# Antibody Fv variants against the modulo RRM domain

The target is the RRM domain of the *Drosophila melanogaster* DNA-binding protein modulo.

Target sequence: RTVVVGLIGPNITKDDLKTFFEKVAPVEAVTISSNRLMPRAFVRLASVDDIPKALKLHSTELFSRFITVRRISQ

Starting Fv, with heavy chain (HC) and light chain (LC) each numbered sequentially: VH: QVQLVQSGAEVKKPGASVKVSCKASGYTSTEYFMNWVRQAPGQGLEWMGEISFYDGVAYYDEKFQGRVTMTRDTSISTAYMELSRLRSDDTAVYYCARFPVESNNGFDYWGQGTTVTVSS VL: DIQMTQSPSFLSASVGDRVTITCRASQSVYTNVAWYQQKPEKAPKRLIYKASNLQSGVPSRFSGSGSGTEFTLTISSLQPEDFATYYCQQSYGSTKTFGQGTKLEIK

All structures and binding effects here are model predictions, and experiments might show otherwise.

## The second and third HC loops

With mutation of HC valine 57 to isoleucine and HC valine 101 to tyrosine, affinity is predicted to decrease. Val57 originally rests against target His58 and Arg70, while Val101 meets target Leu7 and Arg65 and shares a backbone hydrogen bond with Phe66. The variant cannot be placed reliably, so crowding by the larger side chains is only a possibility.

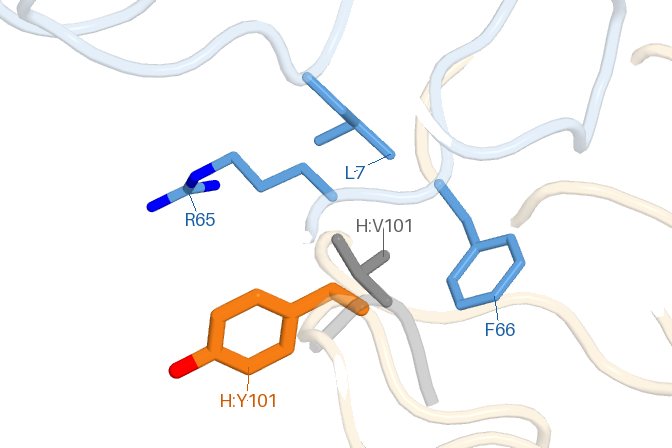
HC valine 101 to tyrosine, with the old side chain gray, the new one orange, and target Leu7, Arg65 and Phe66 blue. Each close-up shows one of several predicted models, with close polar atoms joined by dashes; some don't hold up in repeat predictions, and the text doesn't count them.

## The LC edge

Once LC serine 91 to aspartate and LC tyrosine 92 to arginine are in the sequence, predicted affinity is lower. The original residues only graze target Phe66 and Thr60, respectively. The new charges may be unwelcome, but there is no dependable structure to show why.

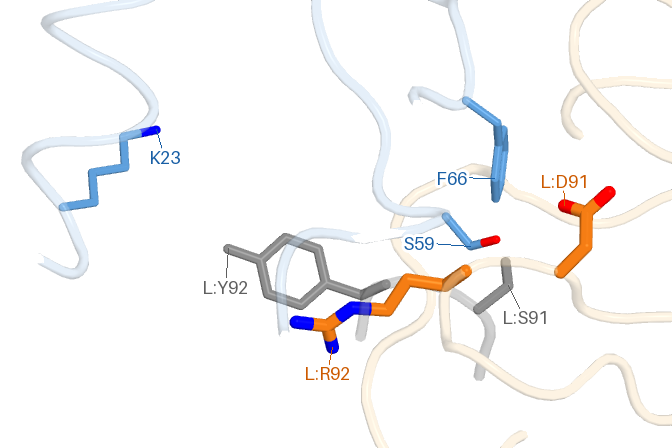
LC serine 91 to aspartate and tyrosine 92 to arginine, with target Lys23, Ser59 and Phe66.

Introduced into the starting design, LC asparagine 32 to tyrosine and LC tyrosine 92 to aspartate produce a loss in modelled binding. The hydrogen bond from Asn32 to target Glu61 may be missed, although the new contacts are uncertain and either mutation could be responsible.

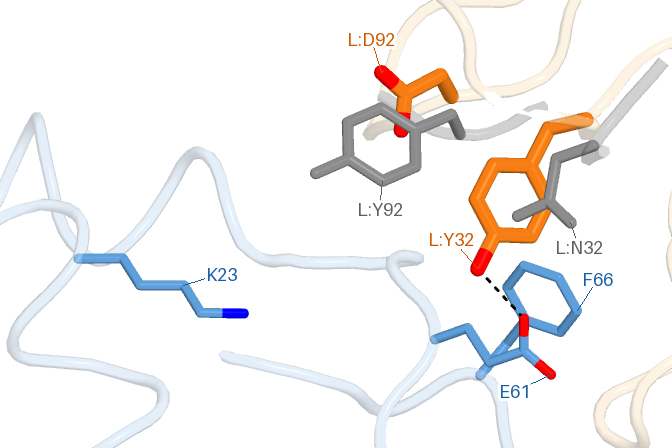
LC asparagine 32 to tyrosine and tyrosine 92 to aspartate, with target Lys23, Glu61 and Phe66.

## Around target His58 and Leu7

With HC glutamate 50 to histidine and HC tyrosine 54 to glutamate in place, predicted binding rises sharply. Position 50 trades a hydrogen bond to target Ser59 for one to His58, while position 54 keeps target Leu7 but releases Met38. HC Val57 gains contact with target Thr68, whereas HC Glu31 and LC Ser94 lose their packing against target Leu7 and Lys56, respectively. A mostly neutral histidine may suit this strand better than a carboxylate. Both mutations are carried forward.

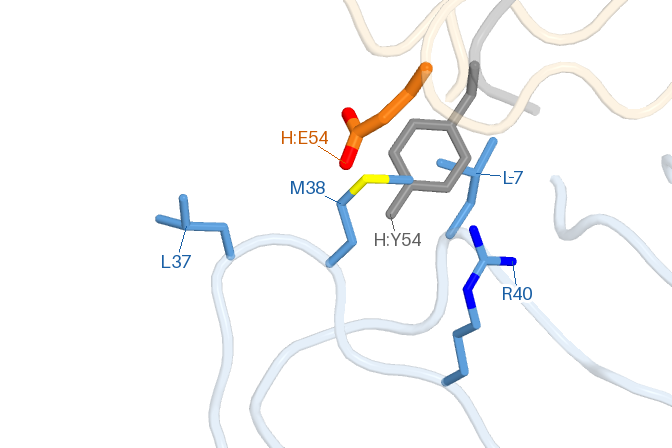
HC tyrosine 54 to glutamate, with target Leu7, Leu37, Met38 and Arg40.

On mutation of HC valine 101 to alanine and LC asparagine 32 to valine, affinity is expected to stay about the same. Ala101 gives up packing against target Leu7 and Arg65 but keeps the backbone bond to Phe66, and HC Glu31 returns to Leu7, perhaps compensating. LC position 32 only brushes target Glu61 and Phe66 with either residue. Neither mutation is kept.

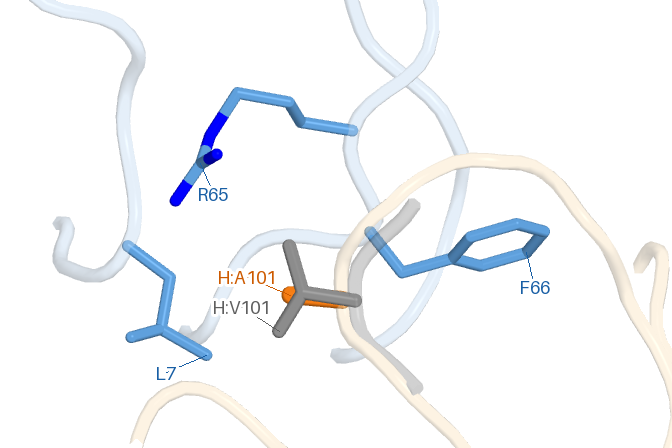
HC valine 101 to alanine, with target Leu7, Arg65 and Phe66.

## Along the target strands

Once HC valine 57 to glycine and HC glutamate 102 to lysine are present, computed affinity is much lower. Glycine removes the side chain that lay against target His58, Thr68 and Arg70. Lysine puts a positive charge where Glu102 formed a salt bridge with target Arg65. Both are plausible costs, though no reliable complex emerges.

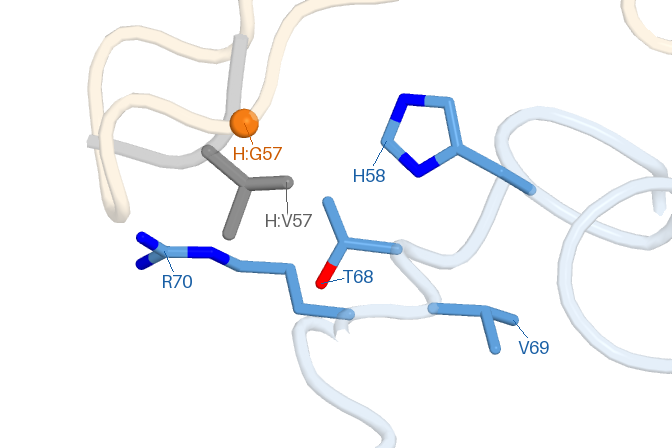
HC valine 57 to glycine, with target His58, Thr68, Val69 and Arg70.

Introduced into the best design so far, HC valine 101 to glutamine and LC serine 94 to tryptophan produce a large predicted loss in binding. Glutamine is longer and more polar than the valine beside target Leu7. Tryptophan may not fit where Ser94 skims target Lys56, His58, Ser59 and Thr60. The variant's own contacts are unresolved.

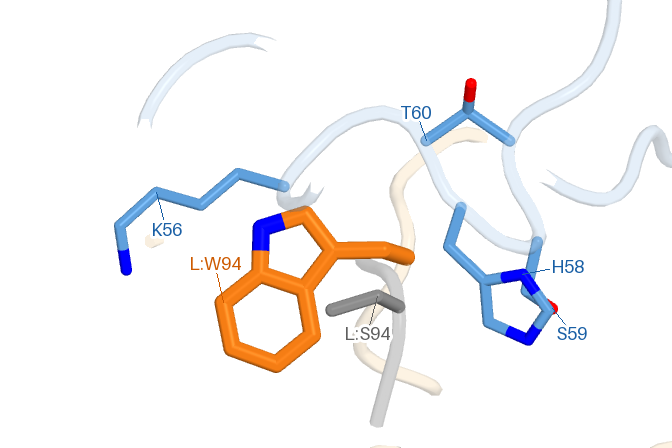
LC serine 94 to tryptophan, with target Lys56, His58, Ser59 and Thr60.

With HC phenylalanine 33 to methionine and HC tyrosine 59 to isoleucine in place, modelled binding falls steeply. Phe33 nestles among target Leu7, Ser59, Phe66 and Thr68, and HC Tyr59 leans on target His58. Flat rings may cover these surfaces better than aliphatic chains, but the new arrangement is too uncertain to tell.

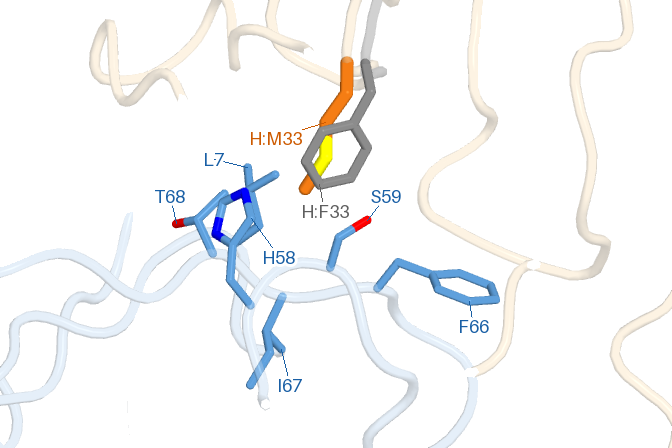
HC phenylalanine 33 to methionine, with target Leu7, Ser59, Phe66 and Thr68.

On mutation of HC glutamate 31 to aspartate and HC phenylalanine 33 to tryptophan, affinity is predicted to decrease greatly. The shorter Asp31 loses the salt bridge to target Arg65. Trp33 retains the phenylalanine's partners, adds target His58 and Ile67, and hydrogen-bonds to the Phe66 backbone. The lost bridge or strain from the larger ring may outweigh these added contacts.

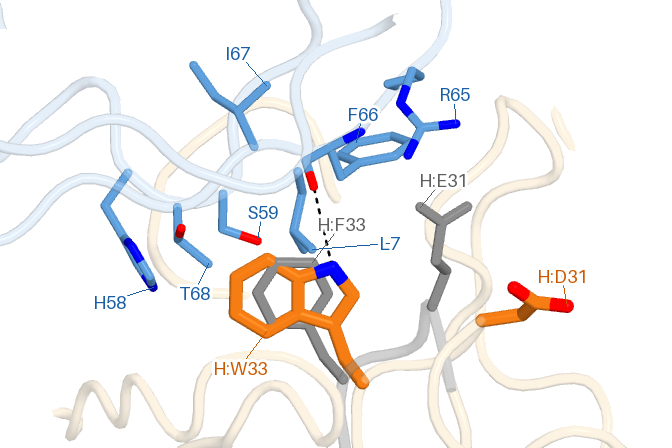
HC glutamate 31 to aspartate and phenylalanine 33 to tryptophan, with target His58, Arg65, Phe66 and Ile67.

## Beside target Arg65

Once HC valine 101 to tyrosine and HC glutamate 102 to tyrosine are in the sequence, expected affinity is far lower. Tyr101 keeps target Leu7 and the backbone bond to Phe66 but leaves Arg65, which Tyr102 touches without the former salt bridge. HC Glu31 also loses its bridge to that arginine, and HC Phe33 parts from target Leu7.

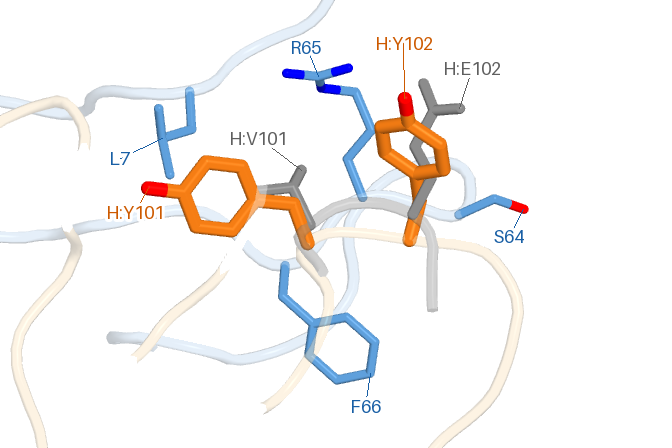
HC valine 101 and glutamate 102 both to tyrosine, with target Leu7, Ser64, Arg65 and Phe66.

Introduced into the best design so far, HC valine 101 to alanine and HC glutamate 102 to tyrosine produce little net change in predicted binding, and are not kept. Ala101 retains only the backbone bond to target Phe66, and Tyr102 again touches Arg65 without a salt bridge. HC Glu31, however, keeps its bridge and regains target Leu7. Only position 101 differs from the preceding variant, so alanine is much preferred to tyrosine here, perhaps because bulk displaces neighbouring contacts.

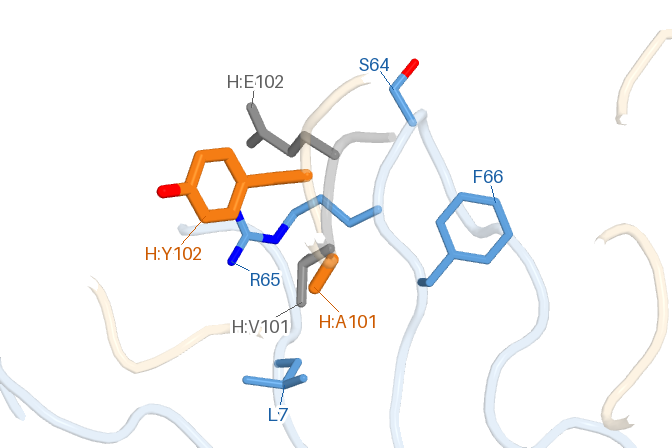
HC valine 101 to alanine and glutamate 102 to tyrosine, with target Leu7, Ser64, Arg65 and Phe66.

## Target His58 to Thr60

With HC histidine 50 to glutamate and LC tyrosine 92 to phenylalanine in place, computed binding falls sharply. The hydrogen bond from position 50 switches back from target His58 to Ser59, and HC Val57 loses target Thr68. LC position 92 has only glancing contact with target Thr60 either way, which points to His50 as the important residue without proving it.

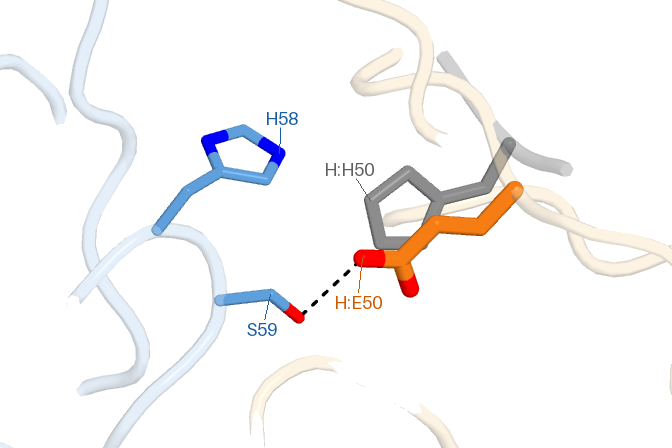
HC histidine 50 to glutamate, with target His58 and Ser59.

## The third HC loop at target Phe66

On mutation of HC valine 101 to alanine and HC asparagine 105 to glycine, affinity is predicted to increase. Ala101 again sheds the valine's packing but holds the backbone bond to target Phe66, while HC Glu31 regains target Leu7. Position 105 has no lasting target contact before or after, so the contacts do not explain why this alanine variant improves on the earlier ones. Glycine might ease the loop's conformation. Both mutations are carried forward.

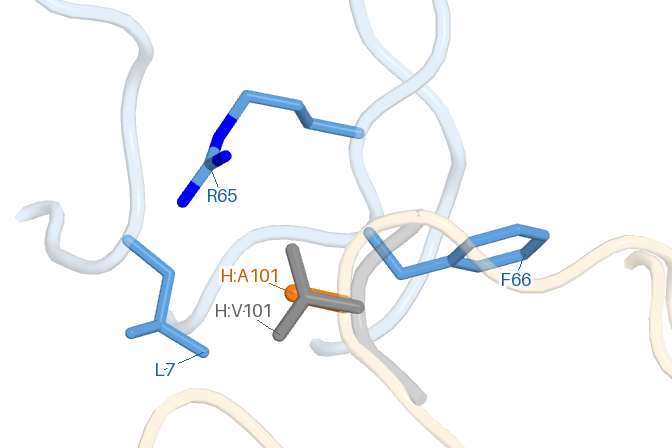
HC valine 101 to alanine, with target Leu7, Arg65 and Phe66.

Once HC alanine 101 to phenylalanine and LC lysine 96 to threonine are present, modelled affinity is much lower. Lys96 hydrogen-bonds to both the backbone and side chain of target Ser59, which threonine may be too short to reach. The ring at HC 101 could also disturb the backbone bond to target Phe66, though no trustworthy structure is available.

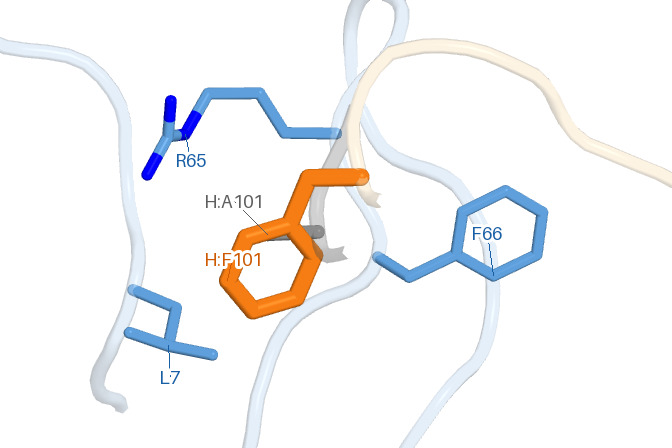
HC alanine 101 to phenylalanine, laid onto the earlier design's pose, with target Leu7, Arg65 and Phe66.

Introduced into the best design so far, HC proline 100 to valine and HC alanine 101 to glutamate produce a large loss in expected binding. Pro100 hardly meets target Phe66 but may shape the loop for the adjacent backbone bond. Glutamate would bring charge near the hydrophobic target Leu7. The variant's placement is uncertain, leaving both explanations tentative.

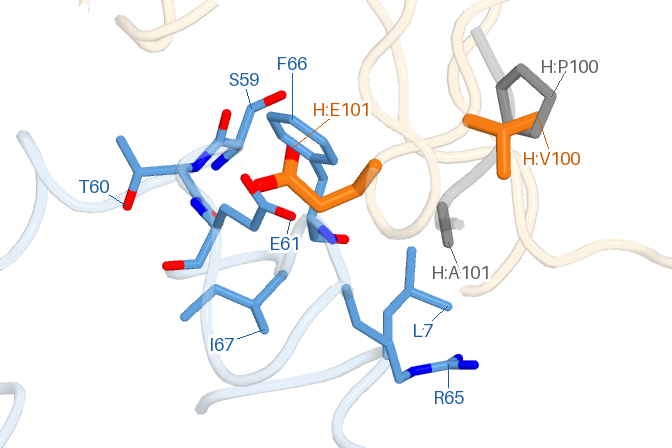
HC proline 100 to valine and alanine 101 to glutamate, laid onto the earlier design's pose, with target Leu7, Arg65 and Phe66.

With HC serine 52 to lysine and HC alanine 101 to phenylalanine in place, predicted binding falls steeply. Ser52 lightly touches target Leu7 and Thr68, and Ala101 pairs with the target Phe66 backbone. Both replacements add bulk and may crowd the interface, although their contacts cannot be established.

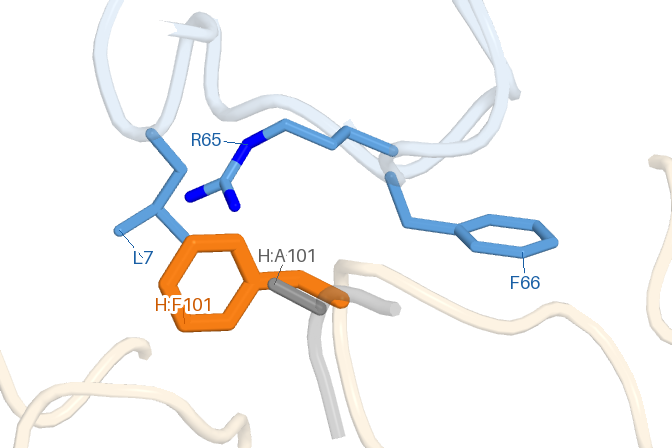
HC alanine 101 to phenylalanine, laid onto the earlier design's pose, with target Leu7, Arg65 and Phe66.

## The whole interface

The best design overall carries HC glutamate 50 to histidine, tyrosine 54 to glutamate, valine 101 to alanine and asparagine 105 to glycine. It is predicted to bind far better than the start, and its interface is modelled with moderate confidence.

Final sequence: VH: QVQLVQSGAEVKKPGASVKVSCKASGYTSTEYFMNWVRQAPGQGLEWMGHISFEDGVAYYDEKFQGRVTMTRDTSISTAYMELSRLRSDDTAVYYCARFPAESNGGFDYWGQGTTVTVSS VL: DIQMTQSPSFLSASVGDRVTITCRASQSVYTNVAWYQQKPEKAPKRLIYKASNLQSGVPSRFSGSGSGTEFTLTISSLQPEDFATYYCQQSYGSTKTFGQGTKLEIK

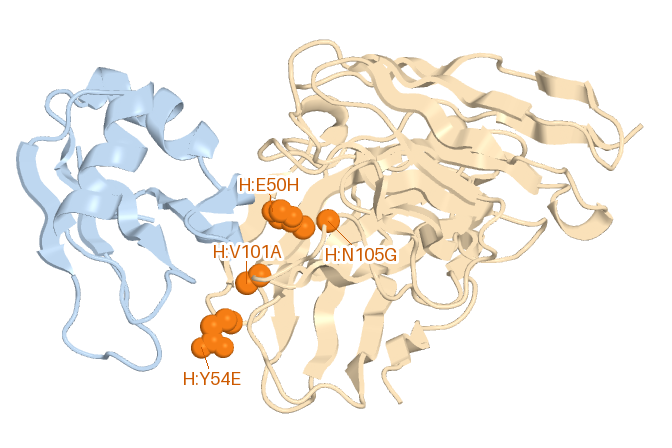
The final complex, with the target pale blue, the binder pale orange and side chains that differ from the start as orange spheres.

The predictions favor aromatic HC Phe33 and Phe99 against target Phe66, with Phe33 also covering Leu7, Ser59 and Thr68. Around target His58, they favor a hydrogen-bonding histidine at HC 50, introduced together with HC Glu54, and packing from HC Val57 and Tyr59. Polar contacts complete the interface: HC Asp55 meets target Thr68, LC Lys50 meets target Glu61, LC Lys96 meets target Ser59, and LC Ser94 bonds to the target backbone. HC Glu31 and Glu102 pair with target Arg65, although tyrosine is tolerated at 102 alongside Ala101.

At HC 101, the predictions favor a small side chain that preserves the backbone bond to target Phe66, best as alanine combined with HC Gly105. They disfavor variants with residues larger than valine at HC 101, and those that replace HC Phe33 or Val57, restore HC Glu50, or shorten HC Glu31 or LC Lys96. Because the mutations come in pairs, most of these single-position preferences remain inferences.